Minibinder variants against a Pseudonocardiaceae anti-sigma regulatory factor

The target is an anti-sigma regulatory factor (Ser/Thr protein kinase) from Pseudonocardiaceae.

Target sequence: MTTHQLPRSDDQLRVVALEVADDLGDVATVRAWADRLLADLPDDRRRVAVWVAEELVTNALLHGEPPRQVRLLRRPGWLCVEVDDGCLDTACVRRSGGGGLRAVAAVSVTWGQWQRSTGKTVWAEIVTPV

Starting binder sequence: GKPPITAELVRNRYDFMISKVEYRLNKFKETGDVEALKEALFYAKNFLNGVKYGKFGRYISEEELQNYIKILEEYVKELKEVLKEAES

Modelled complex:
Amino acid sequence: MTTHQLPRSDDQLRVVALEVADDLGDVATVRAWADRLLADLPDDRRRVAVWVAEELVTNALLHGEPPRQVRLLRRPGWLCVEVDDGCLDTACVRRSGGGGLRAVAAVSVTWGQWQRSTGKTVWAEIVTPV
Amino acid sequence: GKPPITAELVRNRYDFMISKVEYRLNKFKETGDVEALKEALFYAKNFLNGVKYGKFGRYISEEELQNYIKILEEYVKELKEVLKEAES
Repeated sequence: MTTHQLPRSDDQLRVVALEVADDLGDVATVRAWADRLLADLPDDRRRVAVWVAEELVTNALLHGEPPRQVRLLRRPGWLCVEVDDGCLDTACVRRSGGGGLRAVAAVSVTWGQWQRSTGKTVWAEIVTPV
Repeated sequence: GKPPITAELVRNRYDFMISKVEYRLNKFKETGDVEALKEALFYAKNFLNGVKYGKFGRYISEEELQNYIKILEEYVKELKEVLKEAES
């Protein structure tokens, strides 16, 4: 980007990722990982964010295909949880719309799903303290 | 509960969108990962569409909205050119 009139944040986006094995035990691993990385958040915000990560990973395990990755993307005041899986079938998007994602929608500013050329991403954004 | 939609929330969301594009472009520049570049372009296009036609833009001034649109349009253009070169 060469334009200097465009708004830009001075803060760098912080991204941390975890590869998720094809194993239900990995939900507990994701919980512990997210809980540790978000320890600086107030308890209620941390619990919501960790729960969102668990729900999105569970969705990928139940309805998606390997390989799977969860990411926490942070800026001051903002957190996004992204989960990738390798499902190329558009039916995966239909199956991913269950009750768990409805609950994620209720606690998120926004959430969505994207079909990519290499798989699917499900994501949710929440407000965090500055 | 969900926070109310304010201009500040919208600015934070749009800045975050741009940061996601930038992160992936930088990943390509640092590692040569063409998939990161394809993802950057995918996100830039979808974010541009969401900013232009979504319900959040009404919460900020028209001038601010047009600035975000211009940033994303320029990223889409740049990313298309960089991707074409990387695949040639």

Every gain, loss and neutral effect described here, like every structure, is computed rather than measured.

Aspartate in place of the binder's Glu22 (helix 1), with leucine in place of Tyr68 (helix 3), is predicted to be deleterious. Neither original residue touches the target steadily, and the variant cannot be placed reliably, so contacts do not explain the loss. The starting design remains the incumbent, the best design so far.

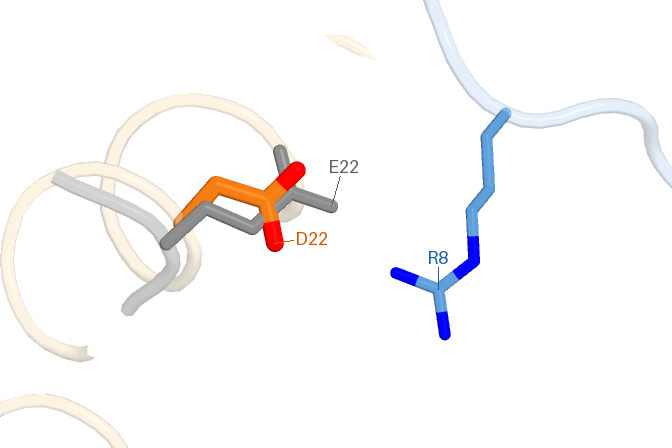
Aspartate in place of Glu22 near target Arg8, with the old side chain gray, the new one orange and the target blue. Throughout, dashed lines are the polar contacts of just the one model drawn; the text counts only contacts that most of the models share.

Leucine in place of Lys20 (helix 1) and glycine in place of Lys70 (helix 3) are together predicted to be deleterious. Lys20 forms a salt bridge with target Glu82, while Lys70 has no steady contact. The variant's position is uncertain; leucine may fit poorly, or flexible glycine may weaken its helix.

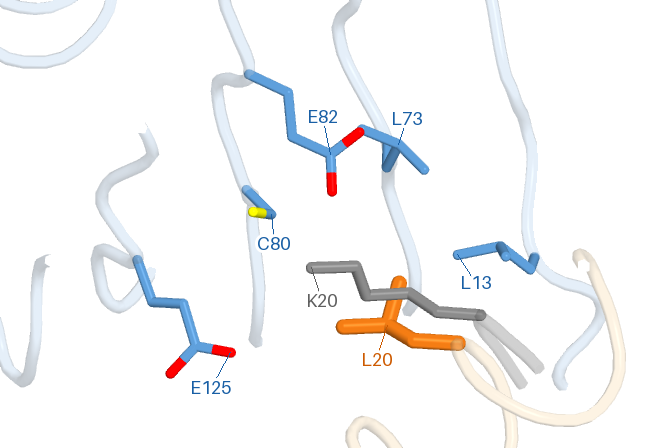
Leucine in place of Lys20, with target Leu13, Leu73 and Glu82.

Tryptophan in place of Tyr23 (helix 1), with tyrosine in place of Phe47 (helix 2), is predicted to be beneficial, and the variant becomes the incumbent. The larger ring at 23 keeps target Leu13 and Val15 and also reaches Leu73, while position 47 now grazes target Glu125. The binder shifts, pairing Lys20 with target Glu125 and loosening Lys2 from target Ala105, Ala106 and Ser108. Either mutation could be responsible.

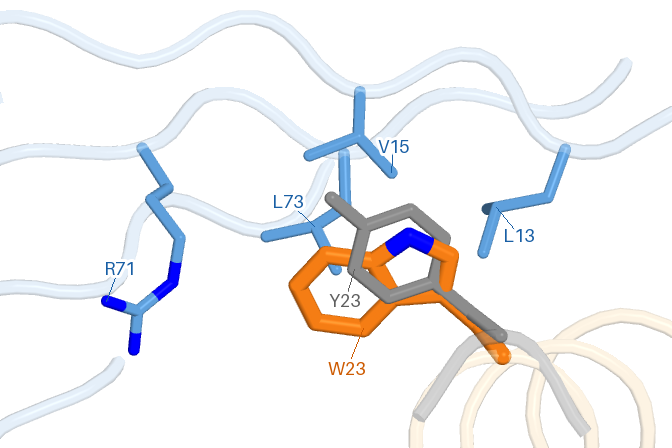
Tryptophan in place of Tyr23, with target Leu13, Val15 and Leu73.

With arginine in place of Pro3 and alanine in place of Phe56, both in loops, the predicted effect is deleterious. Pro3 rests against target Val127, which arginine only brushes, and alanine loses the phenylalanine's contact with target Val109. Poorer coverage of these nonpolar residues is a plausible cause.

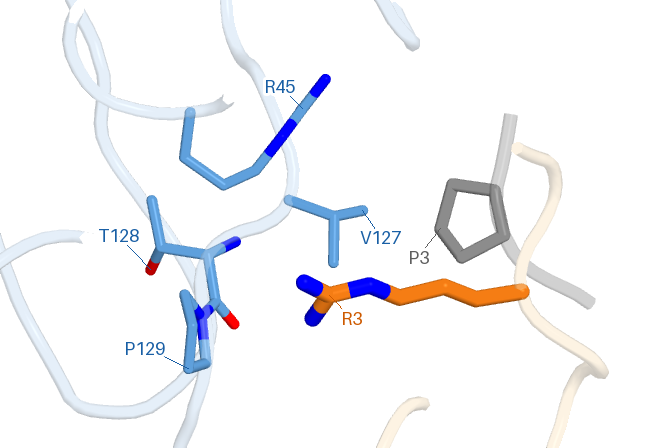
Arginine in place of Pro3, with target Val127 and Thr128.

Histidine in place of Phe16 and tyrosine in place of Trp23, both in helix 1, are predicted to be strongly deleterious. Phe16 nestles among target residues including Leu13, Leu73, Arg75, Trp78 and Cys80, and Trp23 covers the adjoining patch. No dependable complex emerges. The smaller, more polar histidine probably suits this largely hydrophobic site poorly, although it is not tested alone.

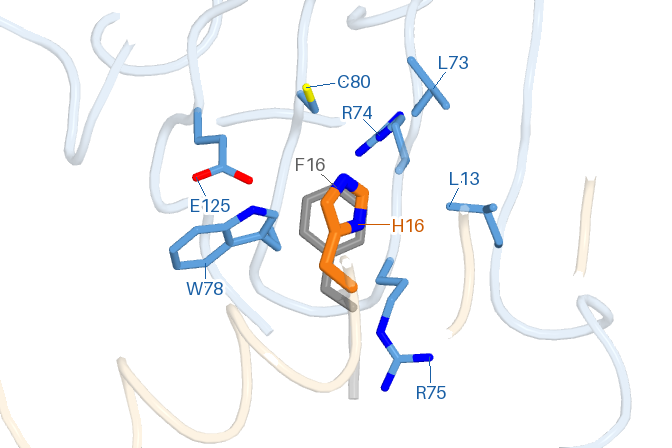
Histidine in place of Phe16, with target Leu13, Leu73, Trp78 and Cys80.

For methionine in place of both Arg13 (helix 1) and Phe42 (helix 2), the prediction is strongly deleterious. Arg13 lies against target Trp78 and pairs with target Glu125, while Phe42 meets target Trp114. Methionine offers neither the charge nor the ring, which may be why the variant has no well-defined placement.

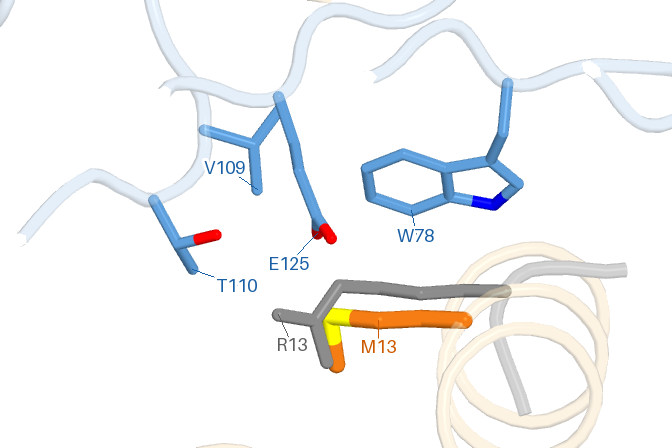
Methionine in place of Arg13, with target Trp78 and Glu125.

Glutamate in place of Phe16 (helix 1), with serine in place of Glu74 (helix 3), is predicted to be strongly deleterious. Glu74 has no steady target contact, whereas Phe16 sits at the heart of the interface. The new contacts are unresolved, but burying a carboxylate in the phenylalanine's site would probably be costly.

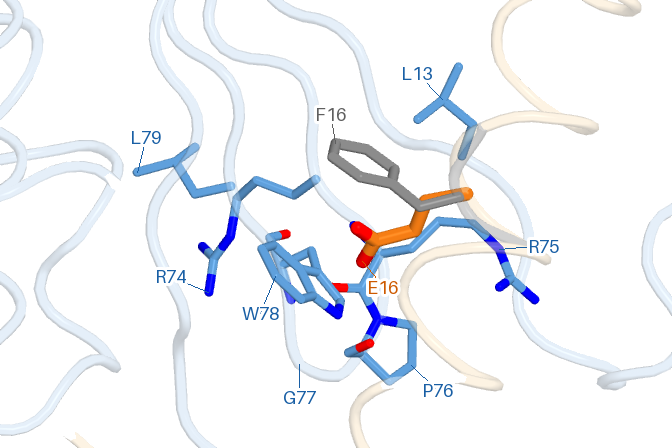
Glutamate in place of Phe16, overlaid on the incumbent's pose, with target Leu13, Arg75 and Trp78.

Valine in place of Lys20 (helix 1), with isoleucine in place of Tyr75 (helix 3), is predicted to be strongly beneficial, and both are carried forward. Valine gives up the salt bridge to target Glu125 but stays against target Leu13 and Leu73, and isoleucine adds a contact with target Leu6. The binder shifts, restoring Lys2's hold around target Ala105. A compact nonpolar residue may suit position 20, though neither mutation is isolated.

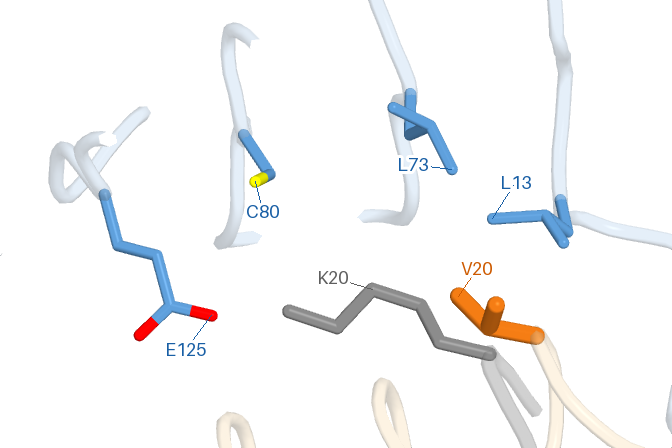
Valine in place of Lys20, with target Leu13, Leu73 and Glu125.

Glutamine in place of Arg13 (helix 1) and proline in place of Ile75 (helix 3) are predicted to be neutral, so the incumbent stays. Glutamine still lies on target Trp78 and swaps the salt bridge to target Glu125 for a hydrogen bond, suggesting that an uncharged donor suffices. Proline loses the contact with target Leu6, which therefore seems dispensable.

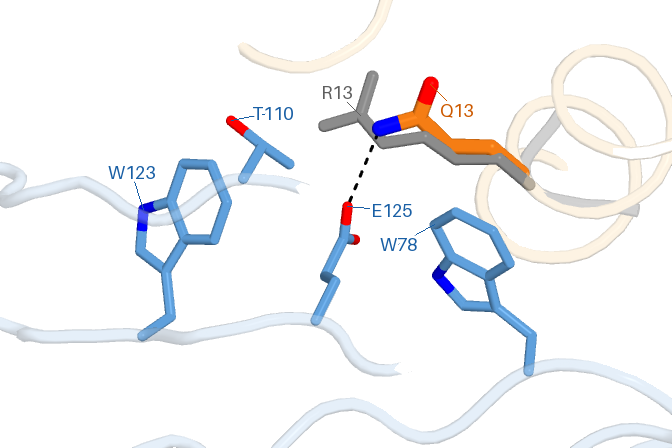
Glutamine in place of Arg13, with target Trp78 and Glu125.

With phenylalanine in place of Leu25 (helix 1) and asparagine in place of Glu81 (helix 3), the prediction is neutral, and neither is kept. Leucine only skims target Leu6, whereas phenylalanine rests on target His4 and Leu6; position 81 stays clear of the interface. Extra packing on the target's N-terminal stretch appears to add little.

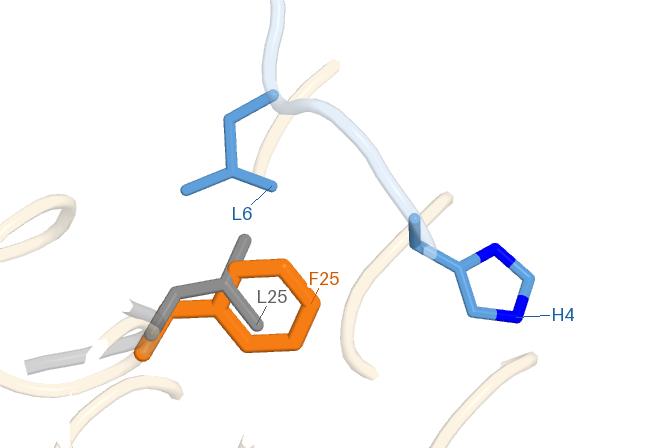
Phenylalanine in place of Leu25, with target His4 and Leu6.

Arginine in place of Ser19 and proline in place of Leu25, both in helix 1, are predicted to be strongly deleterious. Ser19 touches target Leu13 and hydrogen-bonds to target Arg75, while Leu25 is peripheral. The variant finds no convincing position. Arginine may crowd or repel target Arg75, and proline may distort the main binding helix.

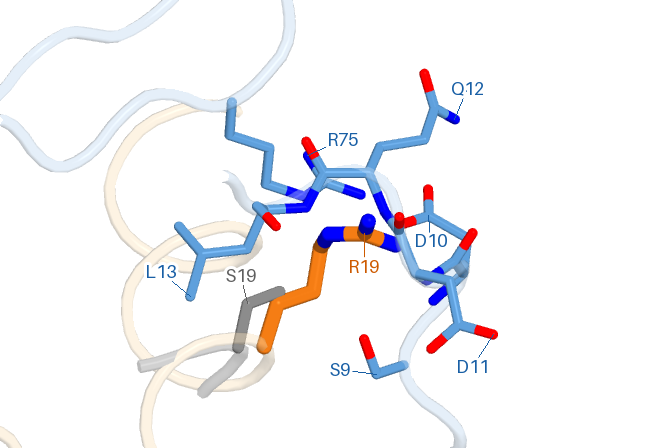
Arginine in place of Ser19, overlaid on the incumbent's pose, with target Leu13 and Arg75.

Glycine in place of Asn12 (helix 1), with glutamine in place of Glu78 (helix 3), has a strongly deleterious predicted effect. Position 12 brushes target Trp78 before and after, losing light contacts with target Gly77 and Val130, and binder position 78 moves from grazing target Leu6 to His4. These small changes do not explain the loss, though glycine may destabilize helix 1.

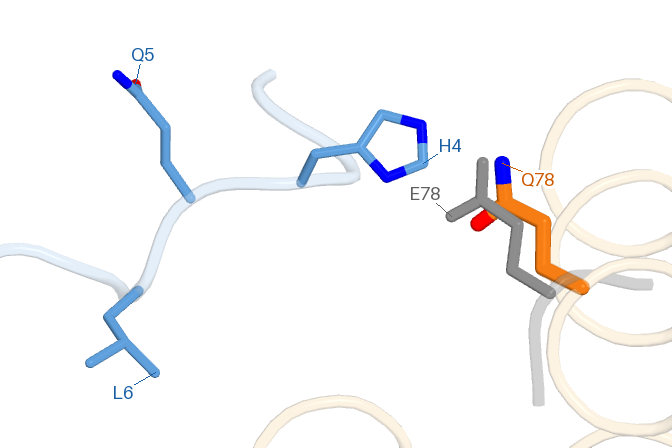
Glutamine in place of binder Glu78, with target His4 and Leu6.

Phenylalanine in place of Leu9 and threonine in place of Glu22, both in helix 1, are predicted to be strongly deleterious. Leu9 fits among target Trp78, Val109 and Val127, while Glu22 lightly touches target Leu6 and Ser9. The variant's geometry is uncertain; the ring may be too bulky, or threonine may weaken the helix.

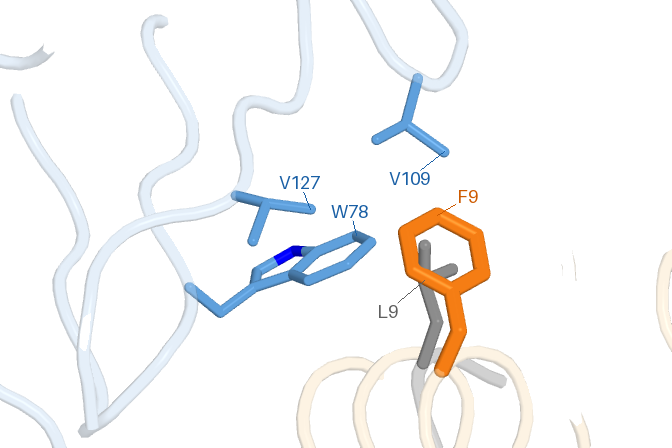
Phenylalanine in place of Leu9, with target Trp78, Val109 and Val127.

For asparagine in place of Ile18 (helix 1) with aspartate in place of Glu85 (helix 3), the prediction is deleterious. Neither original residue has a steady target contact, and only the asparagine gains any, grazing target Pro7 and Arg8. The cost may be indirect, since in helix 2 Glu39 loses its salt bridge to target Arg116 and Asn46 leaves target Trp114.

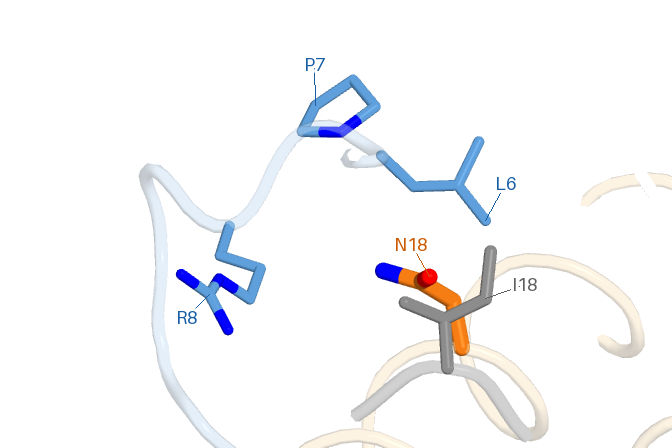
Asparagine in place of Ile18, with target Pro7 and Arg8.

Tyrosine in place of both Trp23 and Arg24, in helix 1, is predicted to be beneficial, and this variant becomes the incumbent. Tyr23 covers target Leu13 and Val15 as tryptophan does. Arg24 sits close to the like-charged target Arg71, whereas Tyr24 lightly touches that residue and target Val15. Relief of repulsion is a plausible explanation, though the mutations are not separated.

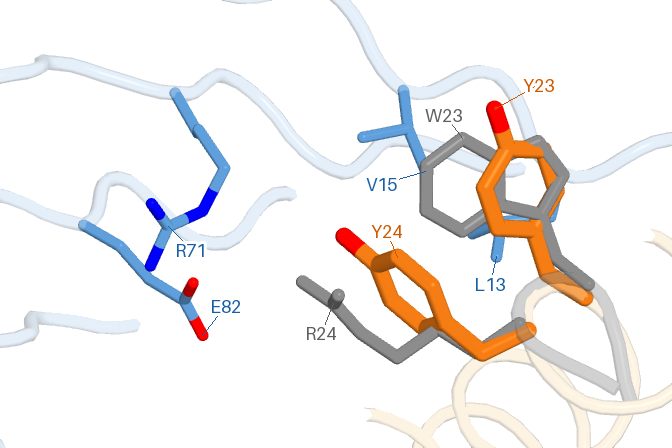
Tyrosine in place of Trp23 and Arg24, with target Leu13, Val15 and Arg71.

Tyrosine in place of Glu22 (helix 1), with leucine in place of Ile71 (helix 3), is predicted to be neutral and is not retained. Glu22 lies on target Leu6 near the like-charged Asp10, while tyrosine contacts target Ser9 instead. Binder position 71 remains off the interface. Removing this peripheral repulsion brings no evident net gain.

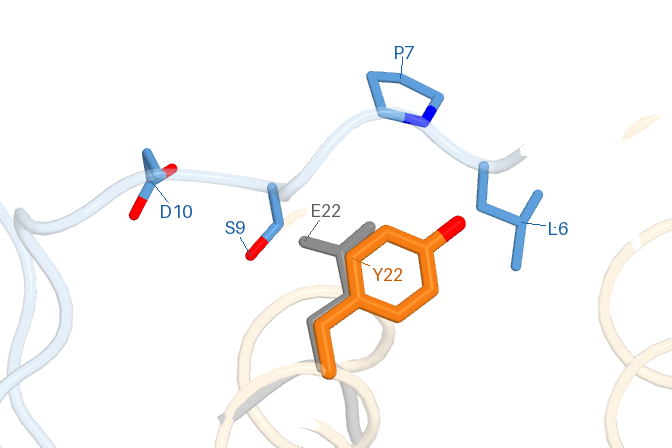
Tyrosine in place of Glu22, with target Leu6, Ser9 and Asp10.

With isoleucine in place of Leu9 and tryptophan in place of Tyr23, both in helix 1, the predicted effect is neutral, and the incumbent stands. Position 9 keeps target Trp78 and Val127, and position 23 keeps target Leu13 and Val15. Both sites appear to tolerate these conservative exchanges.

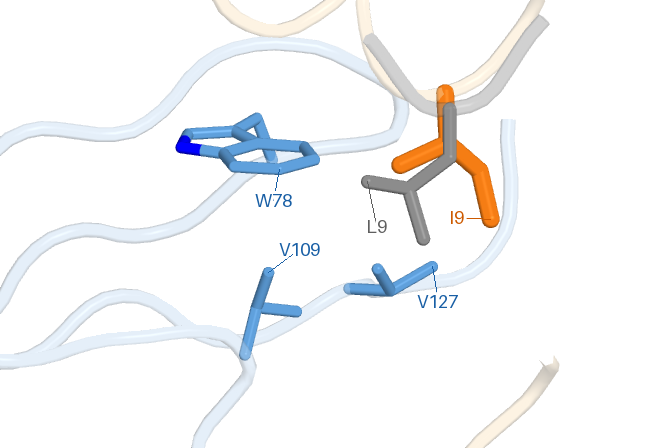
Isoleucine in place of Leu9, with target Trp78, Val109 and Val127.

Phenylalanine in place of Ile5 (N-terminal loop) and leucine in place of Phe16 (helix 1) are predicted to be deleterious. Position 5 merely skims target Val109 either way. Leu16 keeps target Arg75 and Trp78 but loses Leu13, Leu73 and Cys80, suggesting that this site needs size as well as hydrophobicity.

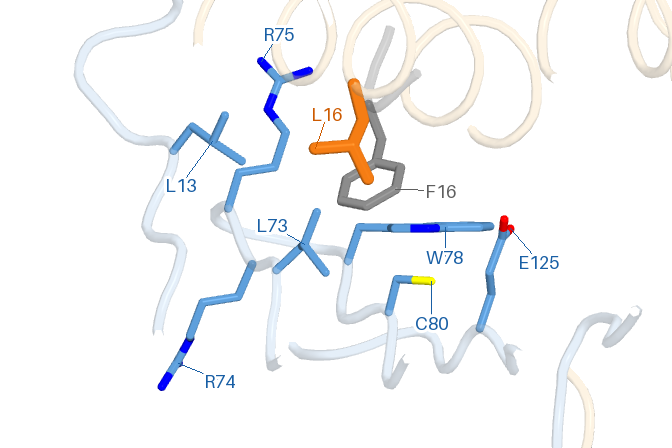
Leucine in place of Phe16, with target Leu13, Leu73, Arg75, Trp78 and Cys80.

The best design overall has valine in place of Lys20, tyrosine in place of Arg24 and Phe47, and isoleucine in place of Tyr75. It is predicted to be far better than the start, with a confidently modelled interface.

Final binder sequence: GKPPITAELVRNRYDFMISVVEYYLNKFKETGDVEALKEALFYAKNYLNGVKYGKFGRYISEEELQNYIKILEEIVKELKEVLKEAES

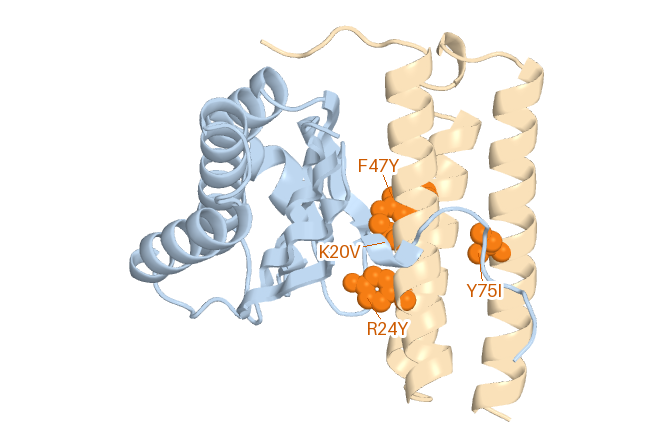
The final complex, with the target pale blue, the binder pale orange and side chains that differ from the start as orange spheres.

The predictions favor an interface carried by binder helix 1, with phenylalanine at 16 filling the site lined by target Leu13, Leu73, Arg75, Trp78 and Cys80. Around it they favor leucine or isoleucine at 9, a hydrogen-bond donor at 13 for target Glu125, compact valine at 20, tyrosine or tryptophan at 23, and an uncharged residue such as tyrosine at 24. In helix 2, Phe42, Tyr43, Asn46 and Tyr47 gather on target Trp114, and Glu39 pairs with target Arg116. In the binder's loops, Lys2 hydrogen-bonds to the target backbone, while Pro3 and Phe56 cover target Val127 and Val109.

Because the mutations come in pairs, these individual preferences are inferences. With that caution, the predictions argue against polar or smaller residues at 16, bulky ones at 9 or 19, positive charge beside target Arg71, and glycine or proline within helix 1.